# A nanobody against Helicobacter pylori ribosome-binding factor A

This site poses a mixed chemical problem: its helices and loops offer carboxylates and polar groups that need partners, alongside nonpolar surface best shielded from water. A binder has to accommodate both at once. The target is ribosome-binding factor A from Helicobacter pylori, and the binder is a nanobody. However plausible they look, the structures and binding effects described here are computed, not measured.

Target sequence: MNAHKERLESNLLELLQEALASLNDGELNSLSVTKVECSKGKHHAYVFVLSSDHKILSKLKKAEGLIRQFVLQASGWFKCPKLSFVLDNSLEKQLRLDAIFNEIAKGKGND

Starting nanobody: EVQLVESGGGVVQPGGSLRLSCVASRISVIKSSMAWYRQTPGNQRDWLATILKNGVLIYADSVKGRFTVSRDNAKNTVYLQMNSLRPEDTALYYCRDPRGHYWGQGTLVTVSS

Residues are numbered sequentially along each chain, not by an antibody scheme. Each step makes one or more replacements in the incumbent, the best binder so far, and is judged against it.

## The CDR2 and CDR3 contacts

Does p.Ile58Leu leave binding intact? No, it is predicted to impair binding severely. In CDR2, the binder's Ile58 rests against the target's Phe70, Gln73 and Ala74, whereas the leucine variant has no reliable placement. The two side chains are isomers, so this patch seems sensitive to shape as well as hydrophobicity.

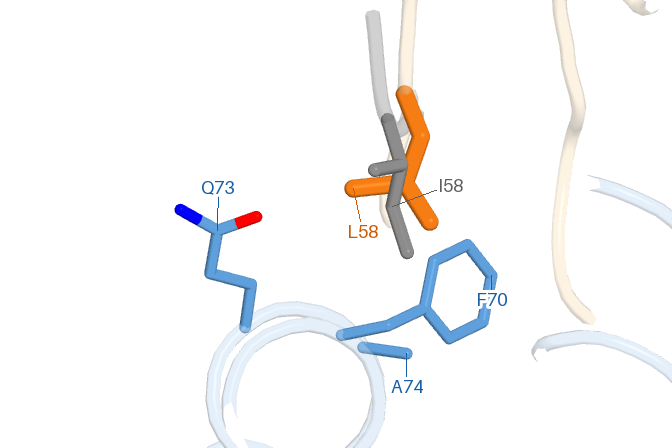
The p.Ile58Leu replacement beside target Phe70, Gln73 and Ala74, with the old side chain gray, the new one orange and target residues blue. Dashes in these pictures mark polar contacts in a single prediction; the discussion ignores those that don't recur across predictions.

Is the interaction likely to be reinforced by p.Pro98Arg? No, it is likely to be badly undermined. The binder's Pro98, in CDR3, lies against the target's Glu18 and Ala21. Arginine could in principle pair with the glutamate, but no convincing complex emerges, perhaps because a long, charged side chain covers the alanine poorly.

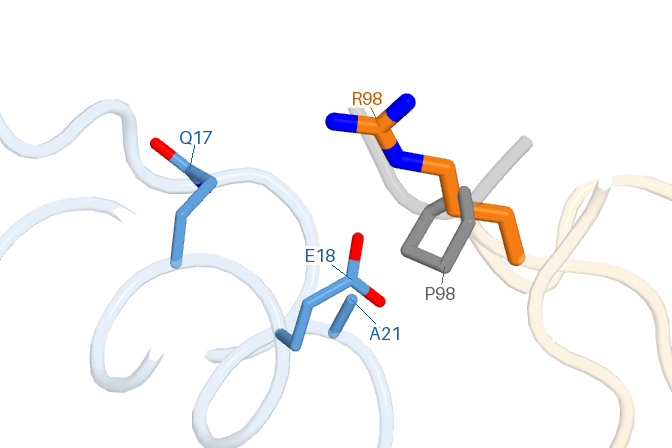
Close-up of p.Pro98Arg with target Gln17, Glu18 and Ala21.

Will p.Leu52Arg, p.Val56Gly and p.Pro98Lys let the binder engage the target more strongly? No, far less strongly in the prediction. Charges displace two nonpolar contacts, including Leu52 of CDR2 on the target's Glu18 and Ala74, while glycine removes a side chain that only grazes the target. The binding mode becomes uncertain, and no single replacement can be blamed.

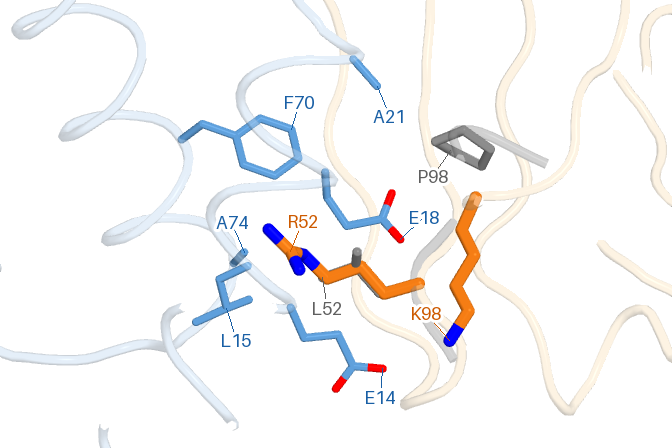
The p.Leu52Arg and p.Pro98Lys replacements, overlaid on the earlier pose, near target Glu18, Ala21 and Ala74.

Does the variant with p.Lys31Asp, p.Lys53Arg and p.Ile58Leu weaken or strengthen the association? It weakens the predicted association greatly. The binder's Lys31, in CDR1, has no lasting contact, and arginine preserves the charge with which Lys53 forms a salt bridge to the target's Glu14. The model finds no dependable pose, which Leu58 alone could explain.

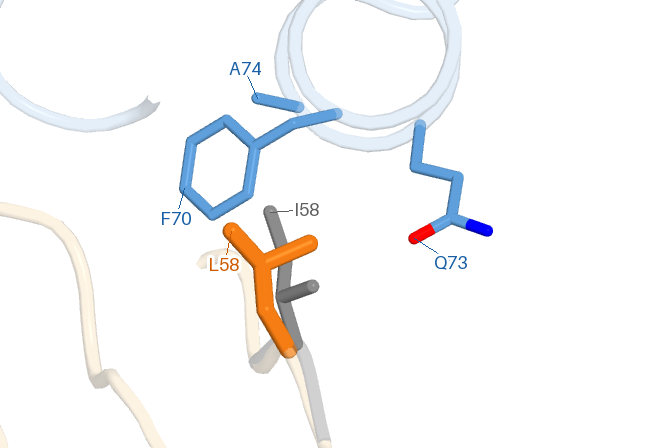
The p.Ile58Leu replacement, overlaid on the earlier pose, with target Phe70, Gln73 and Ala74.

Do p.Ile58Leu, p.Arg96Ser and p.Arg99Lys leave binding intact? No, modelled binding suffers heavily. In CDR3, Arg96 hydrogen-bonds to the backbone of the target's Asn29, and Arg99 leans on the target's Gln17. Serine is probably too short for the first job, but with Leu58 present the unresolved pose says little about either arginine.

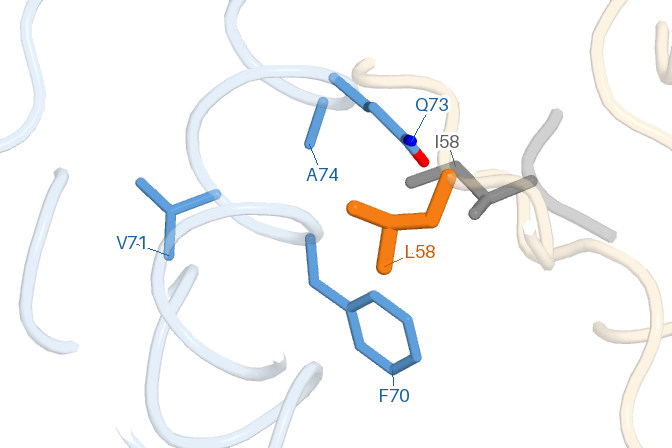
Close-up of p.Ile58Leu with target Phe70, Val71, Gln73 and Ala74.

## The CDR3 edge and the Phe70 patch

Is the interaction likely to be reinforced by p.His101Asn? Yes, it is likely reinforced, and this variant becomes the incumbent. Neither side chain at this CDR3 position holds a steady contact, and the binder's framework Gln44 loses its hydrogen bond to the backbone of the target's Asn24. The contacts do not explain the gain.

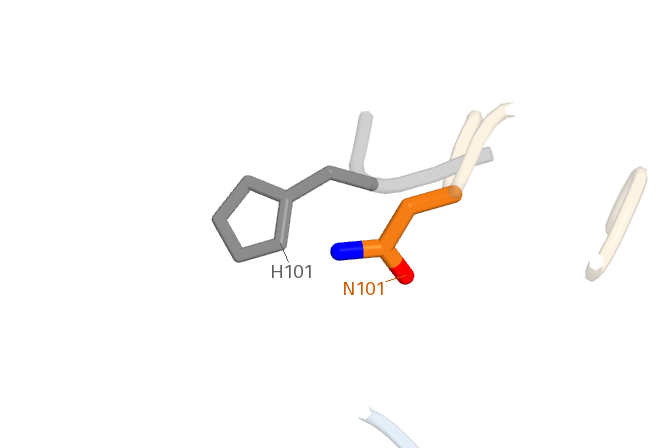
Close-up of p.His101Asn, with no target residue near enough to draw.

Will p.Ser28Thr, p.Val56Lys and p.Ile58Leu let the binder engage more strongly? No, it is expected to engage much less strongly, with no trustworthy pose. The binder's Ser28, in CDR1, has no regular partner, and Val56 only brushes the target's Ala74. Leu58 may mask whatever the other replacements do.

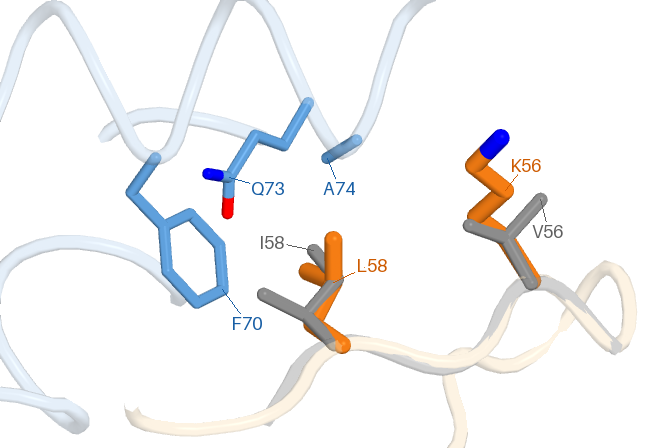
The p.Ile58Leu and p.Val56Lys replacements beside target Phe70, Gln73 and Ala74.

Does the p.Ile58Phe variant weaken or strengthen the association? It weakens it sharply in the model. The ring covers the same target residues as isoleucine: Phe70, Gln73 and Ala74. The binder gains a hydrogen bond from Thr50 to the target's Ser22 and a salt bridge from Arg99 to the target's Glu14, while its Trp47 loses contact with Phe70. These exchanges do not readily account for so large a drop.

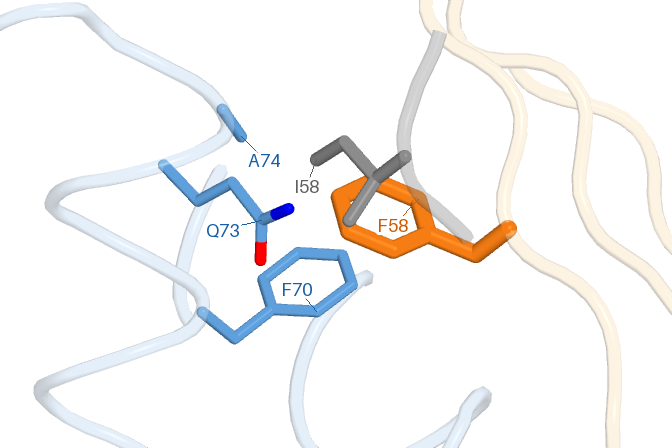
Close-up of p.Ile58Phe with target Phe70, Gln73 and Ala74.

Do p.Thr50Leu, p.Ile58Tyr and p.Arg96Lys leave binding intact? No, predicted binding is seriously impaired, and the orientation is undetermined. The binder's Thr50, in CDR2, just reaches the target's Glu18 and Phe70. Enlarging both it and residue 58 may crowd that patch, while lysine may not reproduce Arg96's backbone hydrogen bond.

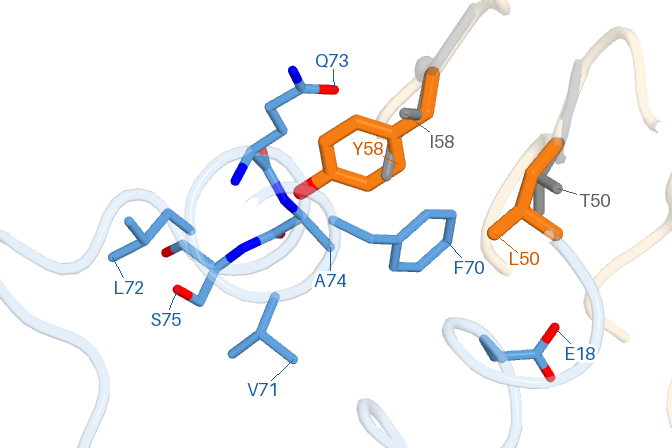
The p.Ile58Tyr and p.Thr50Leu replacements, overlaid on the earlier pose, near target Glu18, Phe70, Gln73 and Ala74.

Is the interaction likely to be reinforced by p.Ser28Thr, p.Ile58Leu and p.Asn101Gln? No, it is likely undermined to a large degree. Binder positions 28 and 101 each gain one carbon and have no steady contact to lose. Leu58 is again the natural suspect for the poorly defined complex.

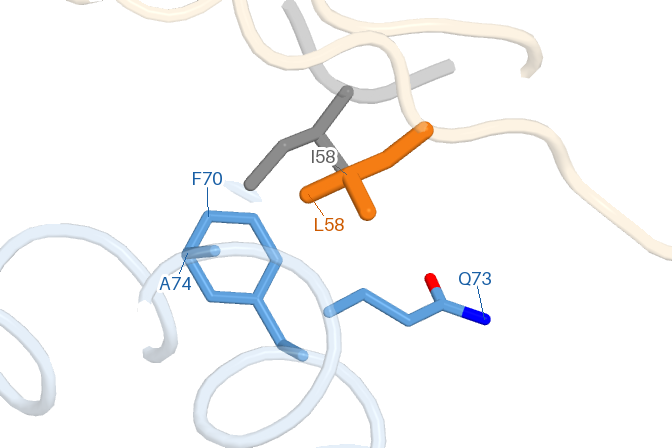
Close-up of p.Ile58Leu with target Phe70, Gln73 and Ala74.

Will p.Ile58Val, p.Arg96Val and p.Arg99Tyr let the binder engage more strongly? No, computed engagement is far weaker, without a credible pose. Valine offers the target's Phe70 less surface at 58 and has no side-chain hydrogen-bond donor at 96. Tyrosine replaces an arginine that now only skims the target's Gln17 and Glu18. The effects cannot be separated.

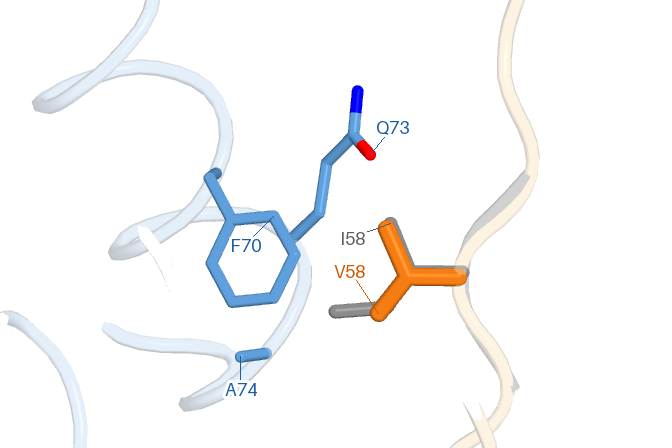
The p.Ile58Val replacement, overlaid on the earlier pose, with target Phe70, Gln73 and Ala74.

Does the variant with p.Thr50Tyr, p.Lys53Arg and p.Ile58Phe weaken or strengthen the association? It is predicted to weaken it markedly, and no clear complex forms. The binder's Lys53 is only lightly in touch with the target's Glu14 in this incumbent. Two new rings near the target's Phe70 may compete for room, though Phe58 also fares badly alone.

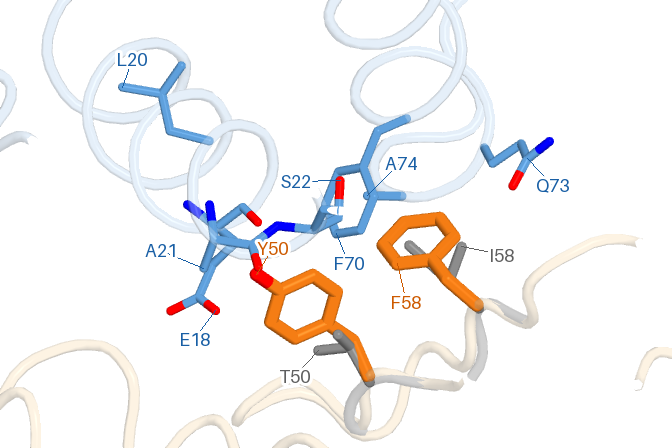
The p.Ile58Phe and p.Thr50Tyr replacements, overlaid on the earlier pose, near target Glu18, Ser22, Phe70 and Ala74.

Do p.Thr50Ile, p.Ile58Tyr and p.Arg96Asn leave binding intact? No, expected binding falls steeply, and the placement is unreliable. Isoleucine keeps threonine's branching but drops its hydroxyl, tyrosine adds bulk beside the target's Phe70, and asparagine may fall short of the target's Asn29 backbone. Any of these could contribute.

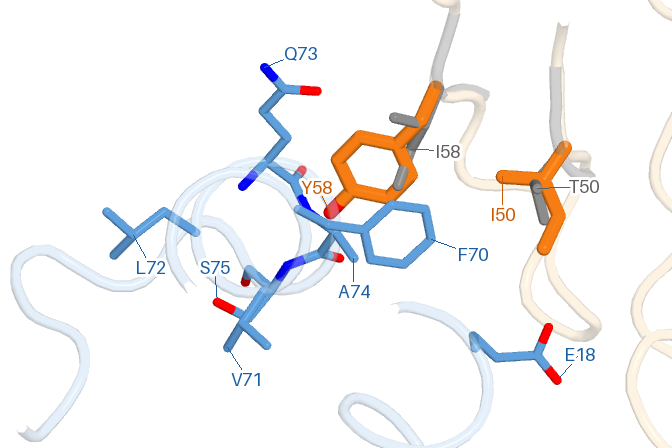
The p.Ile58Tyr and p.Thr50Ile replacements, overlaid on the earlier pose, near target Glu18, Phe70, Gln73 and Ala74.

Is the interaction likely to be reinforced by p.Val56Lys, p.Ile58Phe and p.Pro98Leu? Yes, it is likely reinforced, and all three pass into the incumbent. Where valine barely reaches the target, Lys56 lies along its Ala74 and hydrogen-bonds to its Gln73 backbone. Phe58 retains isoleucine's three partners. Leu98 covers the target's Glu18 and Ala21, whereas the outgoing incumbent's proline covers only Ala21.

Elsewhere, the binder's Tyr37 and Gln44 settle against the target's Asn29 and Gly26, respectively, and its Thr50 bonds to the target's Ser22. The binder's Trp47 again leaves Phe70, so that loss need not be ruinous. Since Phe58 does poorly alone, its value seems to depend on its companions, and the credit belongs to the set.

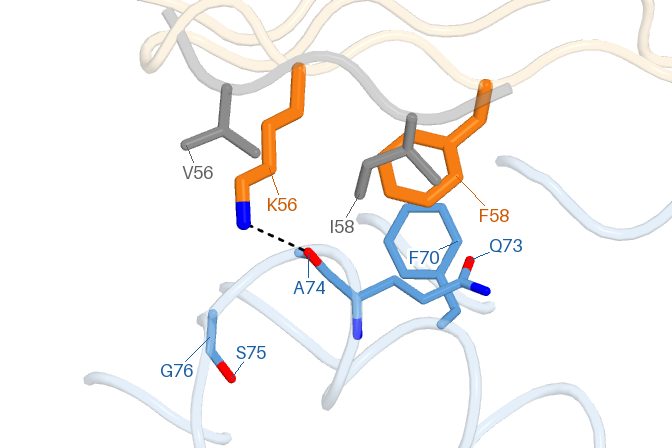
The p.Ile58Phe and p.Val56Lys replacements beside target Phe70, Gln73, Ala74 and Gly76.

## The periphery and the surface around Glu18

Will p.Ile30Glu, p.Leu57Ile and p.Gly100Tyr let the binder engage more strongly? Yes, more strongly by prediction, giving a new incumbent. None of these positions, one in each CDR, contacts the target steadily before or after. However, the binder's Asn101 now hydrogen-bonds to the target's Gln17 and Ser32. Replacing the flexible glycine next door may help position it, but no variant isolates that effect.

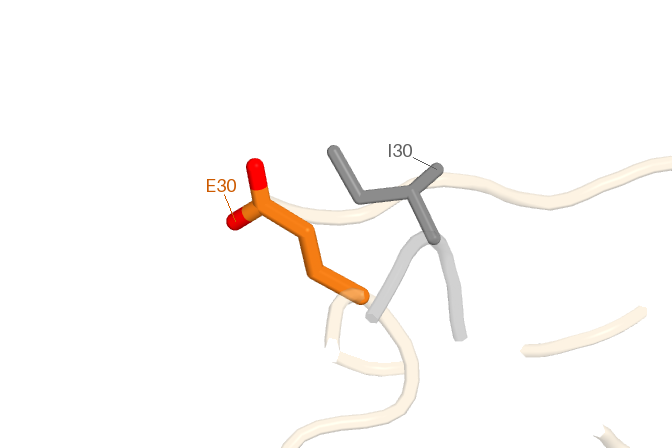
Close-up of p.Ile30Glu, with no target residue near enough to draw.

Does the variant with p.Leu52Ile, p.Lys53Gln and p.Leu98Met weaken or strengthen the association? It weakens the modelled association drastically, leaving the pose in doubt. Glutamine cannot keep Lys53's salt bridge to the target's Glu14, and both leucines resting on the target's Glu18 give way to different shapes. Lost charge, poorer fit or both may be responsible.

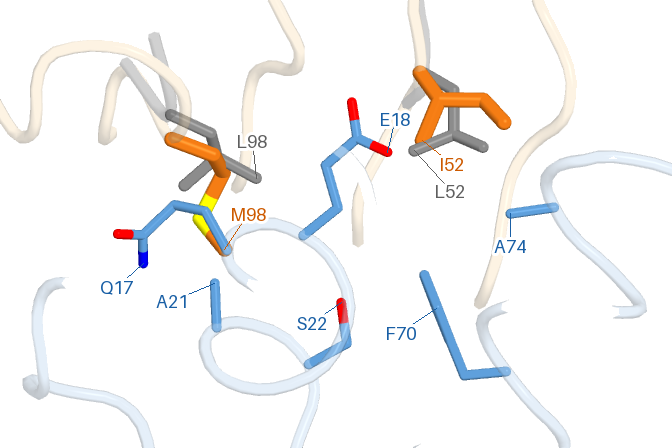
The p.Leu98Met and p.Leu52Ile replacements, overlaid on the earlier pose, near target Glu18, Ala21 and Ala74.

Does p.Ser33Asn leave binding intact? No, it is predicted to impair binding profoundly. The binder's Ser33, in CDR1, sits against the target's Glu18 and hydrogen-bonds to it. Asparagine can also donate hydrogen bonds, yet the variant has no secure pose, suggesting that the space suits a small hydroxyl better than an amide.

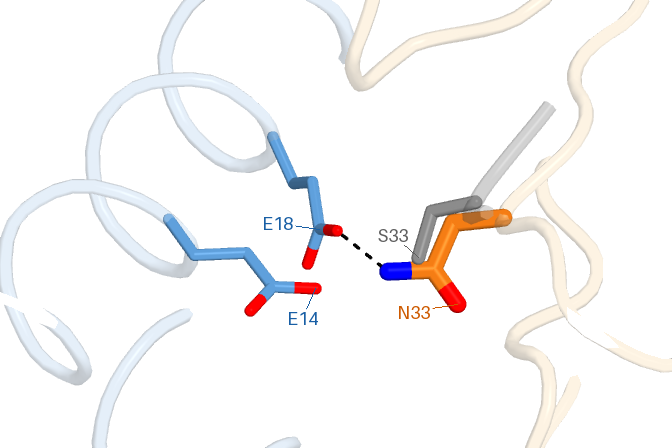
Close-up of p.Ser33Asn with target Glu14 and Glu18.

Is the interaction likely to be reinforced by p.Leu98Asn? No, it is likely to be deeply undermined. The binder's Leu98 covers the target's Glu18 and Ala21, while the asparagine variant cannot be placed with confidence. The side chains branch similarly, so polarity is the probable cause, consistent with arginine's poor showing here.

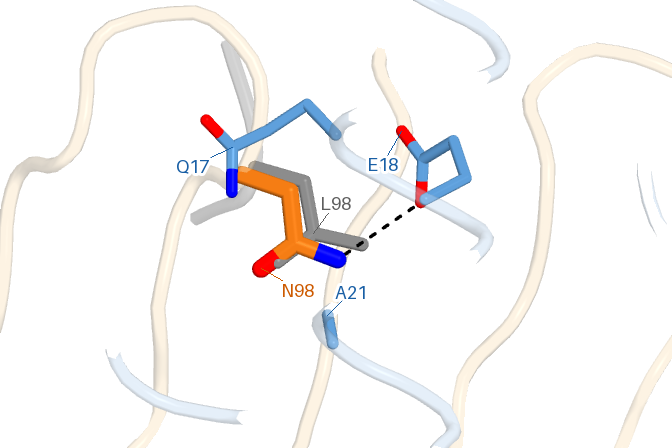
Close-up of p.Leu98Asn with target Gln17, Glu18 and Ala21.

## What the target asks of a binder

The best design carries p.Ile30Glu, p.Val56Lys, p.Leu57Ile, p.Ile58Phe, p.Pro98Leu, p.Gly100Tyr and p.His101Asn. It is predicted to bind far better than the starting nanobody, with a confidently modelled interface.

Final nanobody: EVQLVESGGGVVQPGGSLRLSCVASRISVEKSSMAWYRQTPGNQRDWLATILKNGKIFYADSVKGRFTVSRDNAKNTVYLQMNSLRPEDTALYYCRDLRYNYWGQGTLVTVSS

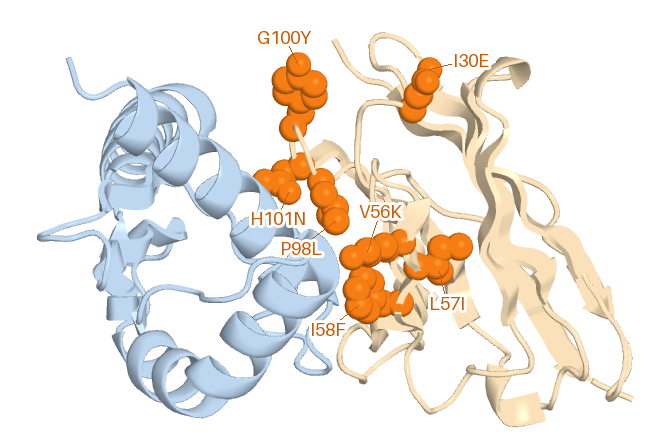
The whole final complex, with the target pale blue, the binder pale orange and side chains that differ from the start as orange spheres.

The predictions favor surrounding the target's Glu18 with a small hydrogen-bond donor at binder position 33 and nonpolar side chains at 52 and 98, leucine in both cases. On the target's Phe70, Gln73 and Ala74, they favor isoleucine at 58 in the original setting, and phenylalanine when Lys56 and Leu98 accompany it.

Polar contacts complete the favored interface, although most are not tested individually. The binder's Lys53 pairs with the target's Glu14, Thr50 bonds to its Ser22, and Asn101 bonds to its Gln17 and Ser32. The binder's Asn54, Lys56 and Arg96 bond to target backbone, while framework Tyr37, Gln44, Arg45 and Trp47 hold the target's stretch from Ala21 to Asn29.

The predictions argue most directly against leucine or an unaccompanied phenylalanine at 58, arginine or asparagine at 98, and asparagine at 33. Larger residues at 50 and departures from Arg96 also accompany poor results, but always alongside a change at 58, so those warnings are less certain.